User: How can an antibody grip a site built largely of loops, where glycines and cysteines offer little side-chain surface and polar residues compete for water? The target is a 2Fe-2S ferredoxin-type domain-containing protein from Chlorobiales.

Target: MRIEITVRYGNGKEKCVTIETENVTQRSLQDLALDEGVQIGGACGGIGLCTTCRVQVTRGAEHLPPLTRAEKEFLAQKLLNSQERLACQIAPQSDLSVVLDK

Starting antibody Fv: VH: QVQLQQPGAELVKPGASVKLSCKASGYTEGGSLFNWVKQRPGQGLEWIGNVLSNIGVINYNEKFKNKATLTVDTSSSTAYMQLSSLTSDDSAFYYCVRYAGGGTIYWGQGTLVTVSA VL: EIVMTQAAPSVPVTPGESVSISCRSSKSFYNDSFMYYLNWFLQRPGQSPQLLIYRVSLRASGVPDRFSGSGSETAFTLRTSRVEAEDVGVYYCMQLEEYPQTFGSGTKLELK

Backbone model:
Amino acid sequence: MRIEITVRYGNGKEKCVTIETENVTQRSLQDLALDEGVQIGGACGGIGLCTTCRVQVTRGAEHLPPLTRAEKEFLAQKLLNSQERLACQIAPQSDLSVVLDK
Amino acid sequence: QVQLQQPGAELVKPGASVKLSCKASGYTEGGSLFNWVKQRPGQGLEWIGNVLSNIGVINYNEKFKNKATLTVDTSSSTAYMQLSSLTSDDSAFYYCVRYAGGGTIYWGQGTLVTVSA
Amino acid sequence: EIVMTQAAPSVPVTPGESVSISCRSSKSFYNDSFMYYLNWFLQRPGQSPQLLIYRVSLRASGVPDRFSGSGSETAFTLRTSRVEAEDVGVYYCMQLEEYPQTFGSGTKLELK
Repeated sequence: MRIEITVRYGNGKEKCVTIETENVTQRSLQDLALDEGVQIGGACGGIGLCTTCRVQVTRGAEHLPPLTRAEKEFLAQKLLNSQERLACQIAPQSDLSVVLDK
Repeated sequence: QVQLQQPGAELVKPGASVKLSCKASGYTEGGSLFNWVKQRPGQGLEWIGNVLSNIGVINYNEKFKNKATLTVDTSSSTAYMQLSSLTSDDSAFYYCVRYAGGGTIYWGQGTLVTVSA
Repeated sequence: EIVMTQAAPSVPVTPGESVSISCRSSKSFYNDSFMYYLNWFLQRPGQSPQLLIYRVSLRASGVPDRFSGSGSETAFTLRTSRVEAEDVGVYYCMQLEEYPQTFGSGTKLELK
């Protein structure tokens, strides 16, 4: 599967990272990004207790697993919107494109 | 390189309070989740609570809710735990623990609190 | 509160042996993200705990590949395939699924 991460910096610059990988049932999007040198948040260490790993999903949202309990709680608190997921809470199952604001 | 700096020891009298510090270096972007863990000598580990520095959320283990007060100073990247009304049961190592992404967890070296009888 | 149980308080070992350490939870872990938040730590004598395994089966950076983890729901296992002298210490499991976060009681690996 192919995962695309667009990193947007506050200075208007962007960096695109493409990950080509197979069936990842134990690895989160946050883990896969870190393997490629892209840090997606991490204040809570990837356990769903913060929103620093928030990404906007631009392609492939229909194939993502359902929202986790943590994501539902943050959505209810309006700390996560309907177009966002927590990168530490998803194990990608198919092609995915996300945007990360730094 | 030391990622979390804690004082090595504190000697305190029964009934007093102590404020333990944990200074983070080598930072995490966007904040940190500081955890505190108690270990009596020769015994197991107990989770006391945590503070998420970026949004100020604090969670306590109910067993410590009236013993420990957790704070953070974001400008200095320093977490604090105040222990109140000290007794001999509070004599222990107190670790600060910071979680980072990608399976990285930093432990301080711990502060040995000794409550003199 | 989730109680984490390590039934064996100690395990005597000889260097080169394979050993398994068990950890059980009082509640089934949440599996809504295909991941369980179960970590393993080693505390060597006189040292702070060190992360070995996170999310059941992932080795932390710098951890030898002789260490592995497995399990699901309520039963989790840490294995080391060839015990070395540096592996002596107390092994703790820890759940991060819900507050309060809790540790197992610990399993001490000791040289015979």

Expert: Such a site offers backbone and scattered side chains to work with. All structures and mutation effects here are computed, not measured. H: and L: mark the antibody's heavy and light chains, unprefixed residues are the target's, and numbering is sequential along each chain.

User: The first step is H:Asn54→Leu/H:Ala100→Gly/L:Gln101→Phe, in CDRs H2, H3 and L3. What happens?

Expert: It is predicted to be neutral, so the starting design stays. L:Phe101 packs against Ile47 and Leu49, but H:Tyr99 loses Ile47 and L:Leu58 loses Arg27, perhaps cancelling the gain. Both mutated heavy-chain positions remain peripheral.

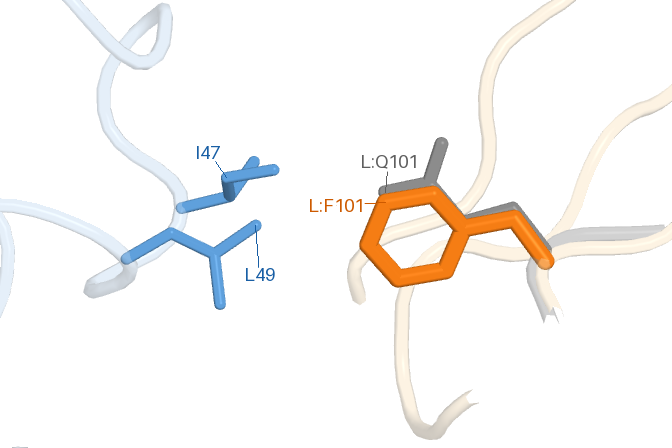
L:Gln101→Phe beside Ile47 and Leu49, with the old side chain gray, the new one orange and target residues blue. Each close-up shows one of several predicted models, with close polar atoms joined by dashes; the description keeps to bonds found in a majority of the models.

User: And H:Leu33→Thr/H:Leu52→Pro/L:Tyr99→Phe, in H1, H2 and L3?

Expert: This is predicted to be deleterious. Originally, H:Leu33 makes a backbone hydrogen bond with Ala43 and touches Cys44, H:Leu52 meets Cys50, and L:Tyr99 meets Leu49. The variant cannot be placed reliably, so its contacts offer no explanation.

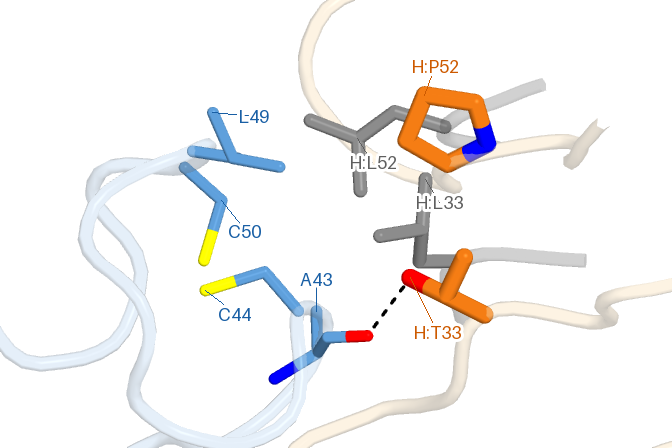
H:Leu33→Thr/H:Leu52→Pro with Ala43, Cys44, Leu49 and Cys50.

User: What about L:Met35→Phe/L:Glu97→Asp/L:Gln101→Phe, in L1 and L3?

Expert: Predicted to be beneficial, it becomes the best design so far. Where methionine reached Ser28 and Gln89, the L:Phe35 ring also covers Gln26, Arg27, Ile90 and Ala91. L:Asp97 keeps its backbone hydrogen bond to Arg69 and adds a salt bridge, while L:Phe101 only grazes the target. Broader packing and charge pairing plausibly help, though neither is isolated.

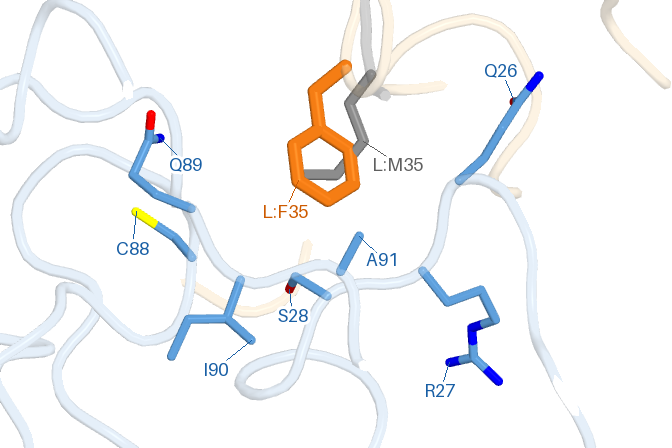
L:Met35→Phe with Gln26 to Ser28 and Cys88 to Ala91.

User: Building on that, H:Gly103→Met in H3?

Expert: The predicted effect is neutral, and glycine stays. Methionine reaches Gly45 from a position that had no stable contact, and L1 gains contacts with Thr68 and Arg69, without evident benefit.

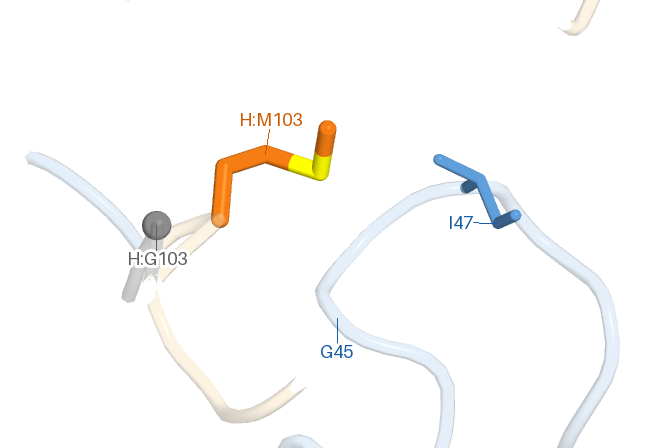
H:Gly103→Met near Gly45 and Ile47.

User: How does H:Ser32→Asp/L:Tyr30→Lys/L:Leu58→Val fare, in H1, L1 and L2?

Expert: It is predicted to be deleterious. L:Tyr30 lay against Arg69, whereas lysine hardly reaches it and brings a like charge. The shorter L:Val58 loses Arg27. H:Asp32 makes no lasting contact, and neighbouring H:Leu33 loses its bond to Ala43. Any of these could contribute.

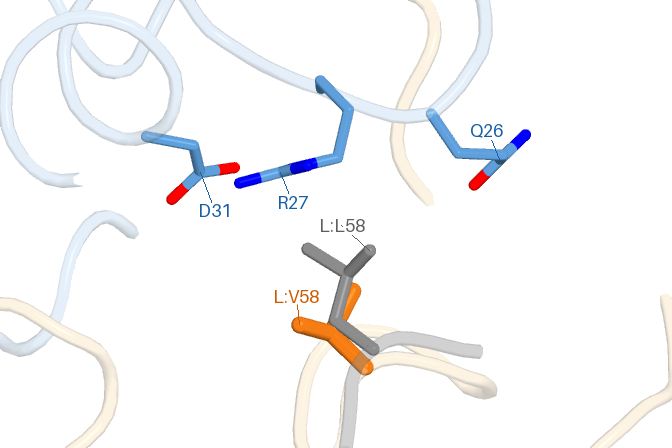
L:Leu58→Val with Gln26, Arg27 and Asp31.

User: And L:Arg55→Leu/L:Leu58→Asn/L:Asp97→Tyr, in L2 and L3?

Expert: The prediction is strongly deleterious. The salt bridges from L:Arg55 to Asp31 and L:Asp97 to Arg69 vanish, as does L:Leu58's packing against Arg27. Removing both charge pairs together is probably costly.

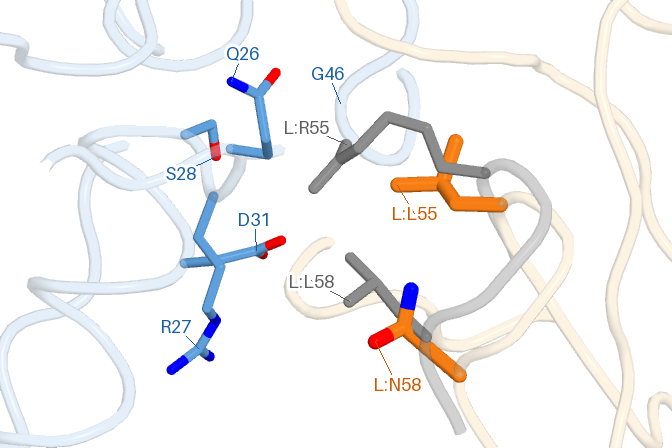
L:Arg55→Leu/L:Leu58→Asn near Gln26, Arg27 and Asp31.

User: What of H:Gly101→Leu/L:Arg55→Asn/L:Phe101→Glu, in H3, L2 and L3?

Expert: This step is predicted to be neutral and is not kept. The Asp31 salt bridge goes, and L:Glu101 has no stable partner. H:Leu101 trades glycine's backbone bond with Gly42 for packing against Gln30, Gln39, Gly42 and Gly45, which may compensate.

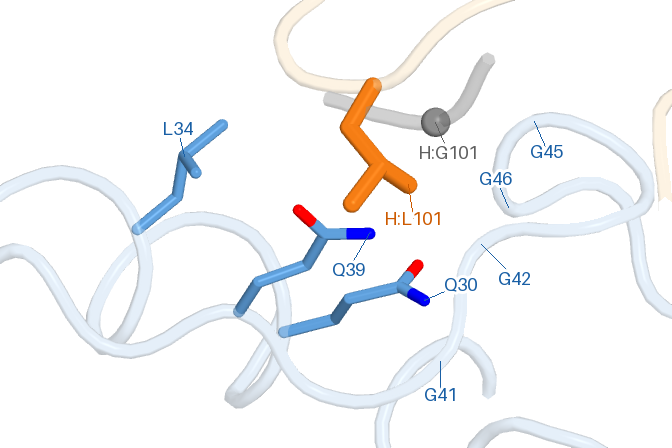
H:Gly101→Leu among Gln30, Gln39, Gly42 and Gly45.

User: Next, H:Leu52→Ile/H:Tyr99→Phe/L:Arg55→Ser, in H2, H3 and L2?

Expert: Together they are predicted to be deleterious. H:Phe99 gains Ile47, but H:Ile52 shifts from Cys50 to Ala43 and Leu49, and serine cannot form the Asp31 salt bridge. The new packing apparently falls short of replacing the old contacts.

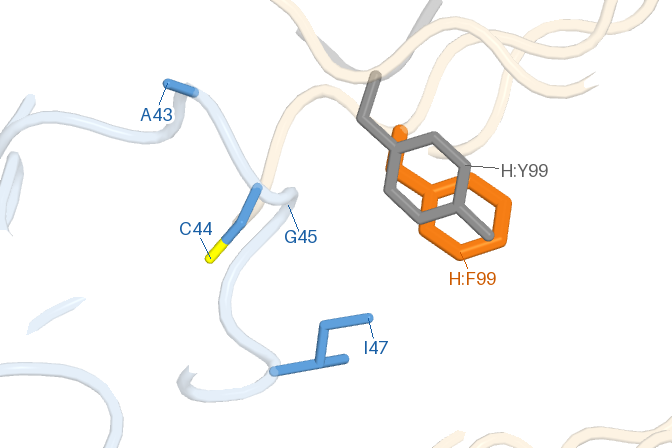
H:Tyr99→Phe with Ala43, Cys44, Gly45 and Ile47.

User: And H:Gly31→Glu/H:Leu52→Phe/L:Phe34→Ile, in H1, H2 and L1?

Expert: A deleterious effect is predicted. H:Phe52 leaves Cys50 for Leu49, and L:Ile34 leaves Pro65 for Ala91, while H:Glu31 stays marginal. Both shifted side chains remain hydrophobic, suggesting that shape matters.

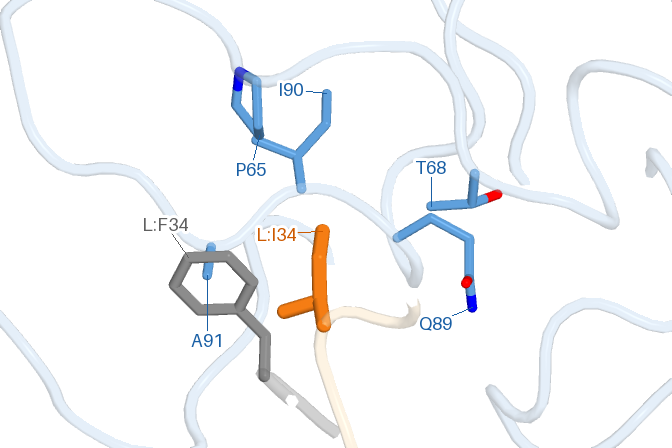
L:Phe34→Ile near Pro65, Gln89 and Ala91.

User: What about H:Tyr99→Arg/L:Tyr37→Asp/L:Tyr54→Phe, in H3, L1 and the framework?

Expert: That is predicted to be strongly deleterious. No dependable binding arrangement emerges, so the cause is uncertain. L:Tyr37 had packed against Ile47 and hydrogen-bonded to Gln89, a double role that a short, charged aspartate seems unlikely to fill. The other tyrosines only skimmed the target.

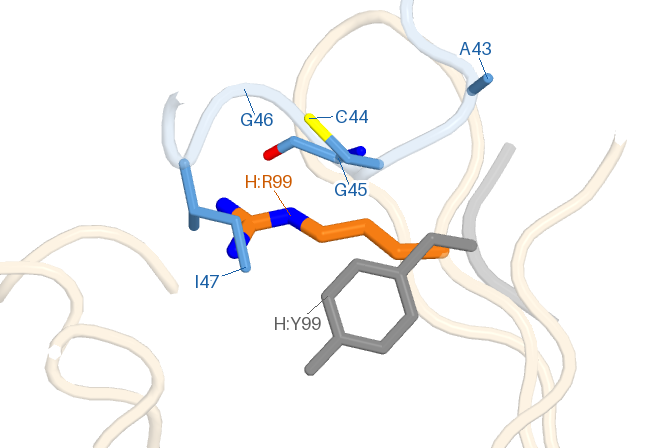
H:Tyr99→Arg, overlaid on the earlier design's pose, with Ala43 to Ile47.

User: And H:Leu33→Pro/H:Leu52→Gln/L:Phe34→Met?

Expert: The combination is strongly deleterious in the prediction. Proline, which lacks an amide hydrogen, loses the backbone bond with Ala43. H:Gln52 exchanges Cys50 packing for a bond to Leu49's backbone. L:Met34 moves from Pro65 to Ala91, and L:Phe35 loses Ile90 and Ala91. New contacts from H:Ser32 to Ala43 apparently cannot offset this.

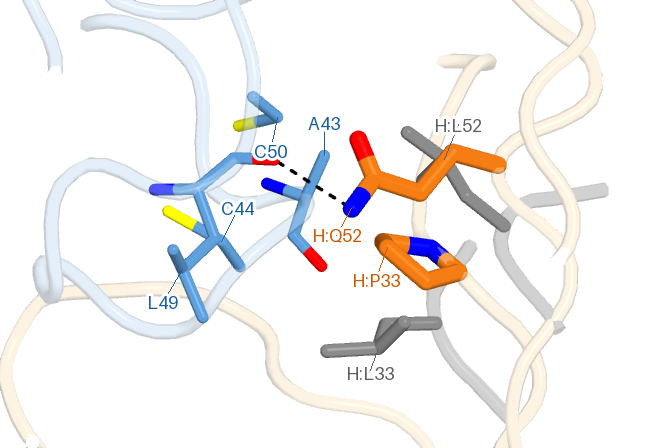
H:Leu33→Pro/H:Leu52→Gln beside Ala43, Cys44, Leu49 and Cys50.

User: How about H:Gly101→Pro/L:Ser33→Asn/L:Val56→Leu, in H3, L1 and L2?

Expert: This is predicted to be beneficial, and all three carry forward. H:Pro101 gives up the Gly42 backbone bond and rests against Gln39. Previously idle positions engage: L:Asn33 touches Pro65 and bonds to Gln89's backbone, and L:Leu56 meets Gln26. Proline may also stiffen H3, but the credit cannot be divided.

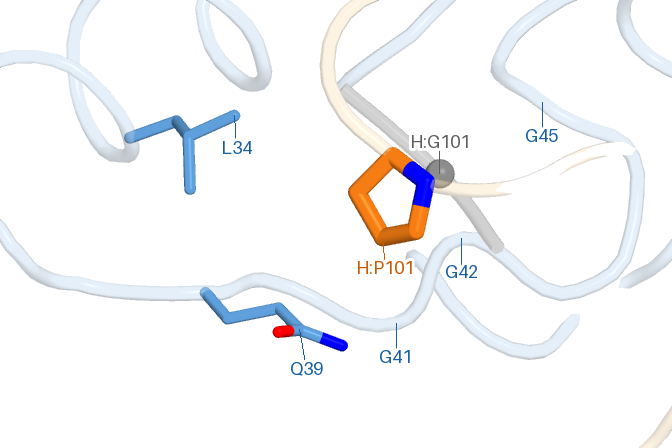
H:Gly101→Pro with Gln39, Gly41 and Gly42.

User: What does L:Leu58→Ala do alone?

Expert: It is predicted to be deleterious. Alanine loses leucine's contact with Gln26, and L:Arg55 loses its packing and hydrogen bond there too. Leucine's bulk seems to support its neighbour as well.

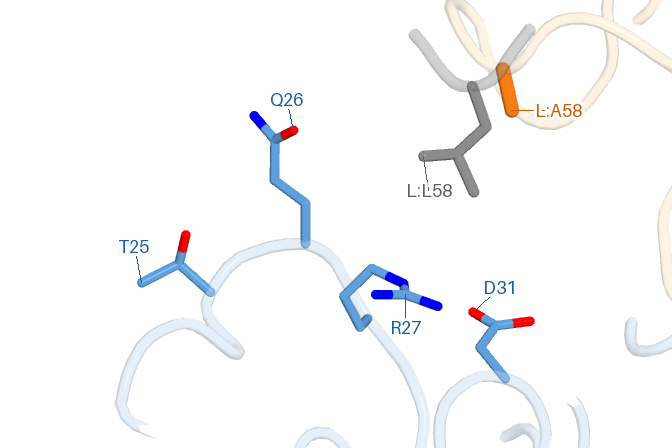
L:Leu58→Ala near Gln26, Arg27 and Asp31.

User: And H:Ile55→Glu, in H2?

Expert: The mutation is predicted to be beneficial and joins the best design so far. Isoleucine brushed Leu49 and Thr51, glutamate brushes Cys50 and Thr51, and H:Pro101 loses Gln39. These contacts do not explain the gain; a polar group may simply suit the interface's edge.

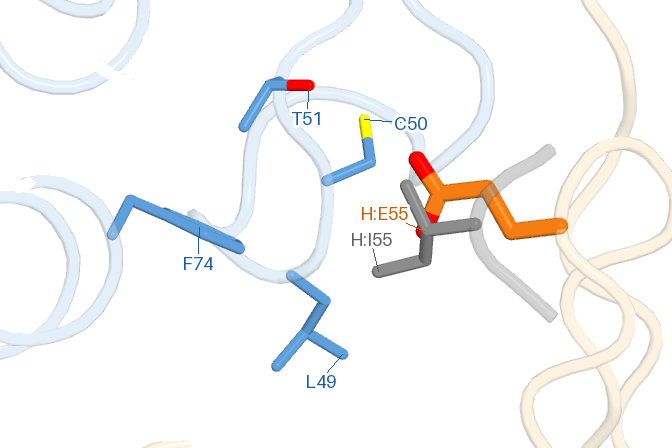
H:Ile55→Glu with Leu49, Cys50 and Thr51.

User: What about H:Gly31→Ser?

Expert: Neutral is the prediction, so glycine remains. Either residue only grazes Ala43, although H:Leu52 loses its packing there.

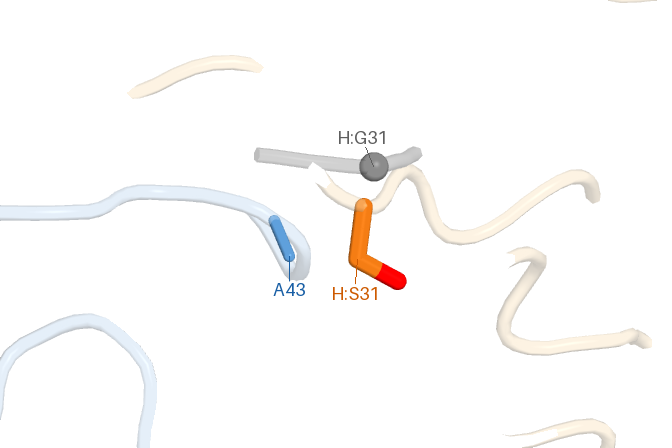
H:Gly31→Ser beside Ala43.

User: And H:Tyr27→Arg/H:Leu52→Asn/H:Pro101→Ala, across the heavy-chain CDRs?

Expert: They are predicted to be strongly deleterious. Polar H:Asn52 gives up leucine's packing against Ala43 and Cys50, a plausible cause. However, H:Ala101 also shifts from Gly42 to Gln30, and H:Arg27, though out of contact, could alter its loop.

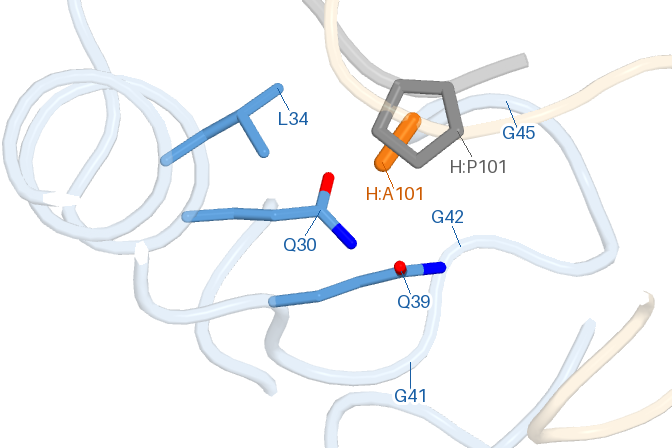
H:Pro101→Ala with Gln30, Gln39 and Gly42.

User: How does H:Ala100→Gly fare by itself?

Expert: It is predicted to be neutral and is left out. Alanine skims Gly45 and glycine skims Gly42 and Gly45, so the methyl group appears to matter little.

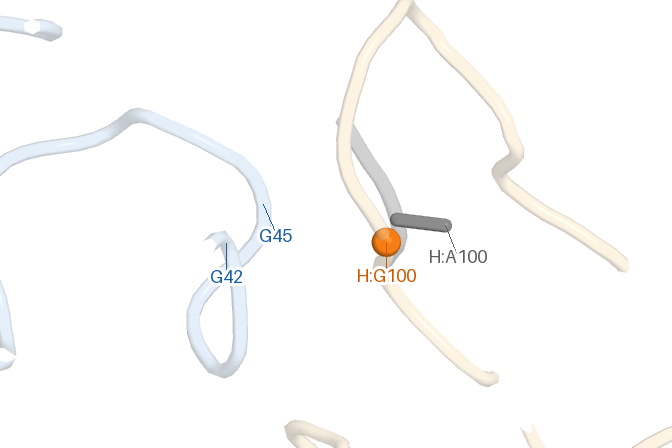
H:Ala100→Gly near Gly42 and Gly45.

User: And H:Leu52→Ile/L:Phe35→Tyr/L:Tyr36→Asn, in H2 and L1?

Expert: A strongly deleterious effect is predicted. H:Ile52 trades Ala43 and Cys50 for Leu49. L:Tyr35 bonds to Ser28's backbone but loses Arg27, Ile90 and Ala91. L:Asn36 and L:Arg55 lose hydrogen bonds to Gln26, and L:Leu58 its packing there, suggesting widespread disruption.

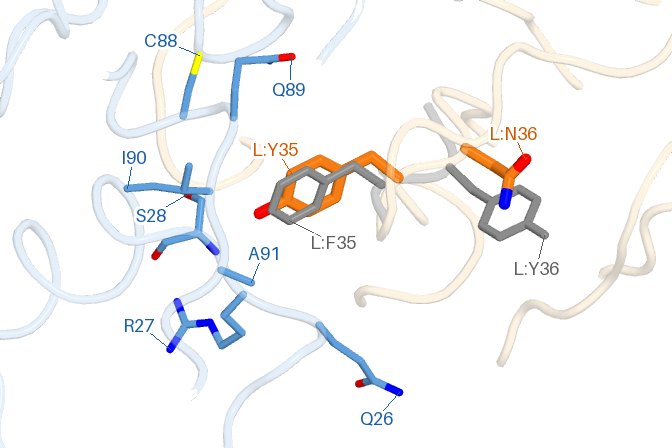
L:Phe35→Tyr/L:Tyr36→Asn with Gln26 to Ser28 and Cys88 to Ala91.

User: Which design is best overall?

Expert: The one carrying H:Ile55→Glu/H:Gly101→Pro/L:Ser33→Asn/L:Met35→Phe/L:Val56→Leu/L:Glu97→Asp/L:Gln101→Phe. It is predicted to bind far better than the start, with a confidently modelled interface.

Final sequence: VH: QVQLQQPGAELVKPGASVKLSCKASGYTEGGSLFNWVKQRPGQGLEWIGNVLSNEGVINYNEKFKNKATLTVDTSSSTAYMQLSSLTSDDSAFYYCVRYAPGGTIYWGQGTLVTVSA VL: EIVMTQAAPSVPVTPGESVSISCRSSKSFYNDNFFYYLNWFLQRPGQSPQLLIYRLSLRASGVPDRFSGSGSETAFTLRTSRVEAEDVGVYYCMQLDEYPFTFGSGTKLELK

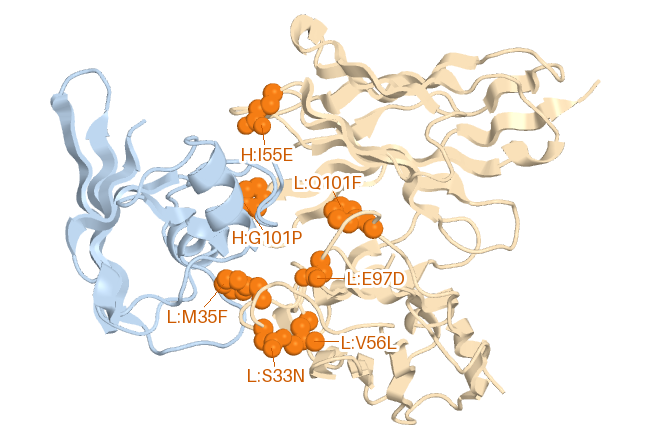
The whole final complex, with the target pale blue, the binder pale orange and side chains that differ from the start as orange spheres.

User: What does this target want from a binder?

Expert: The predictions favor well-fitted hydrophobic side chains alongside backbone hydrogen bonds. L:Phe35 spans Gln26 to Ser28 and Gln89 to Ala91, L:Tyr37 links Ile47 and Gln89, and L:Leu58 supplies bulk against Gln26 and Arg27. On the cysteine-bearing loop, they favor H:Leu33 with its backbone bond intact, H:Leu52 against Cys50, H:Pro101 against Gly42 and aromatic rings at Leu49, with glutamate at the peripheral H:55.

They also favor L:Arg55 opposite Asp31, and L:Tyr30 and L:Asp97 at Arg69, although the final model shows only L:Asp97's backbone bond. They disfavor trimming L:Leu58, removing salt bridges without compensation, and replacing H:Leu52, though that last mutation always comes with others. Extra contacts alone do not ensure a predicted gain.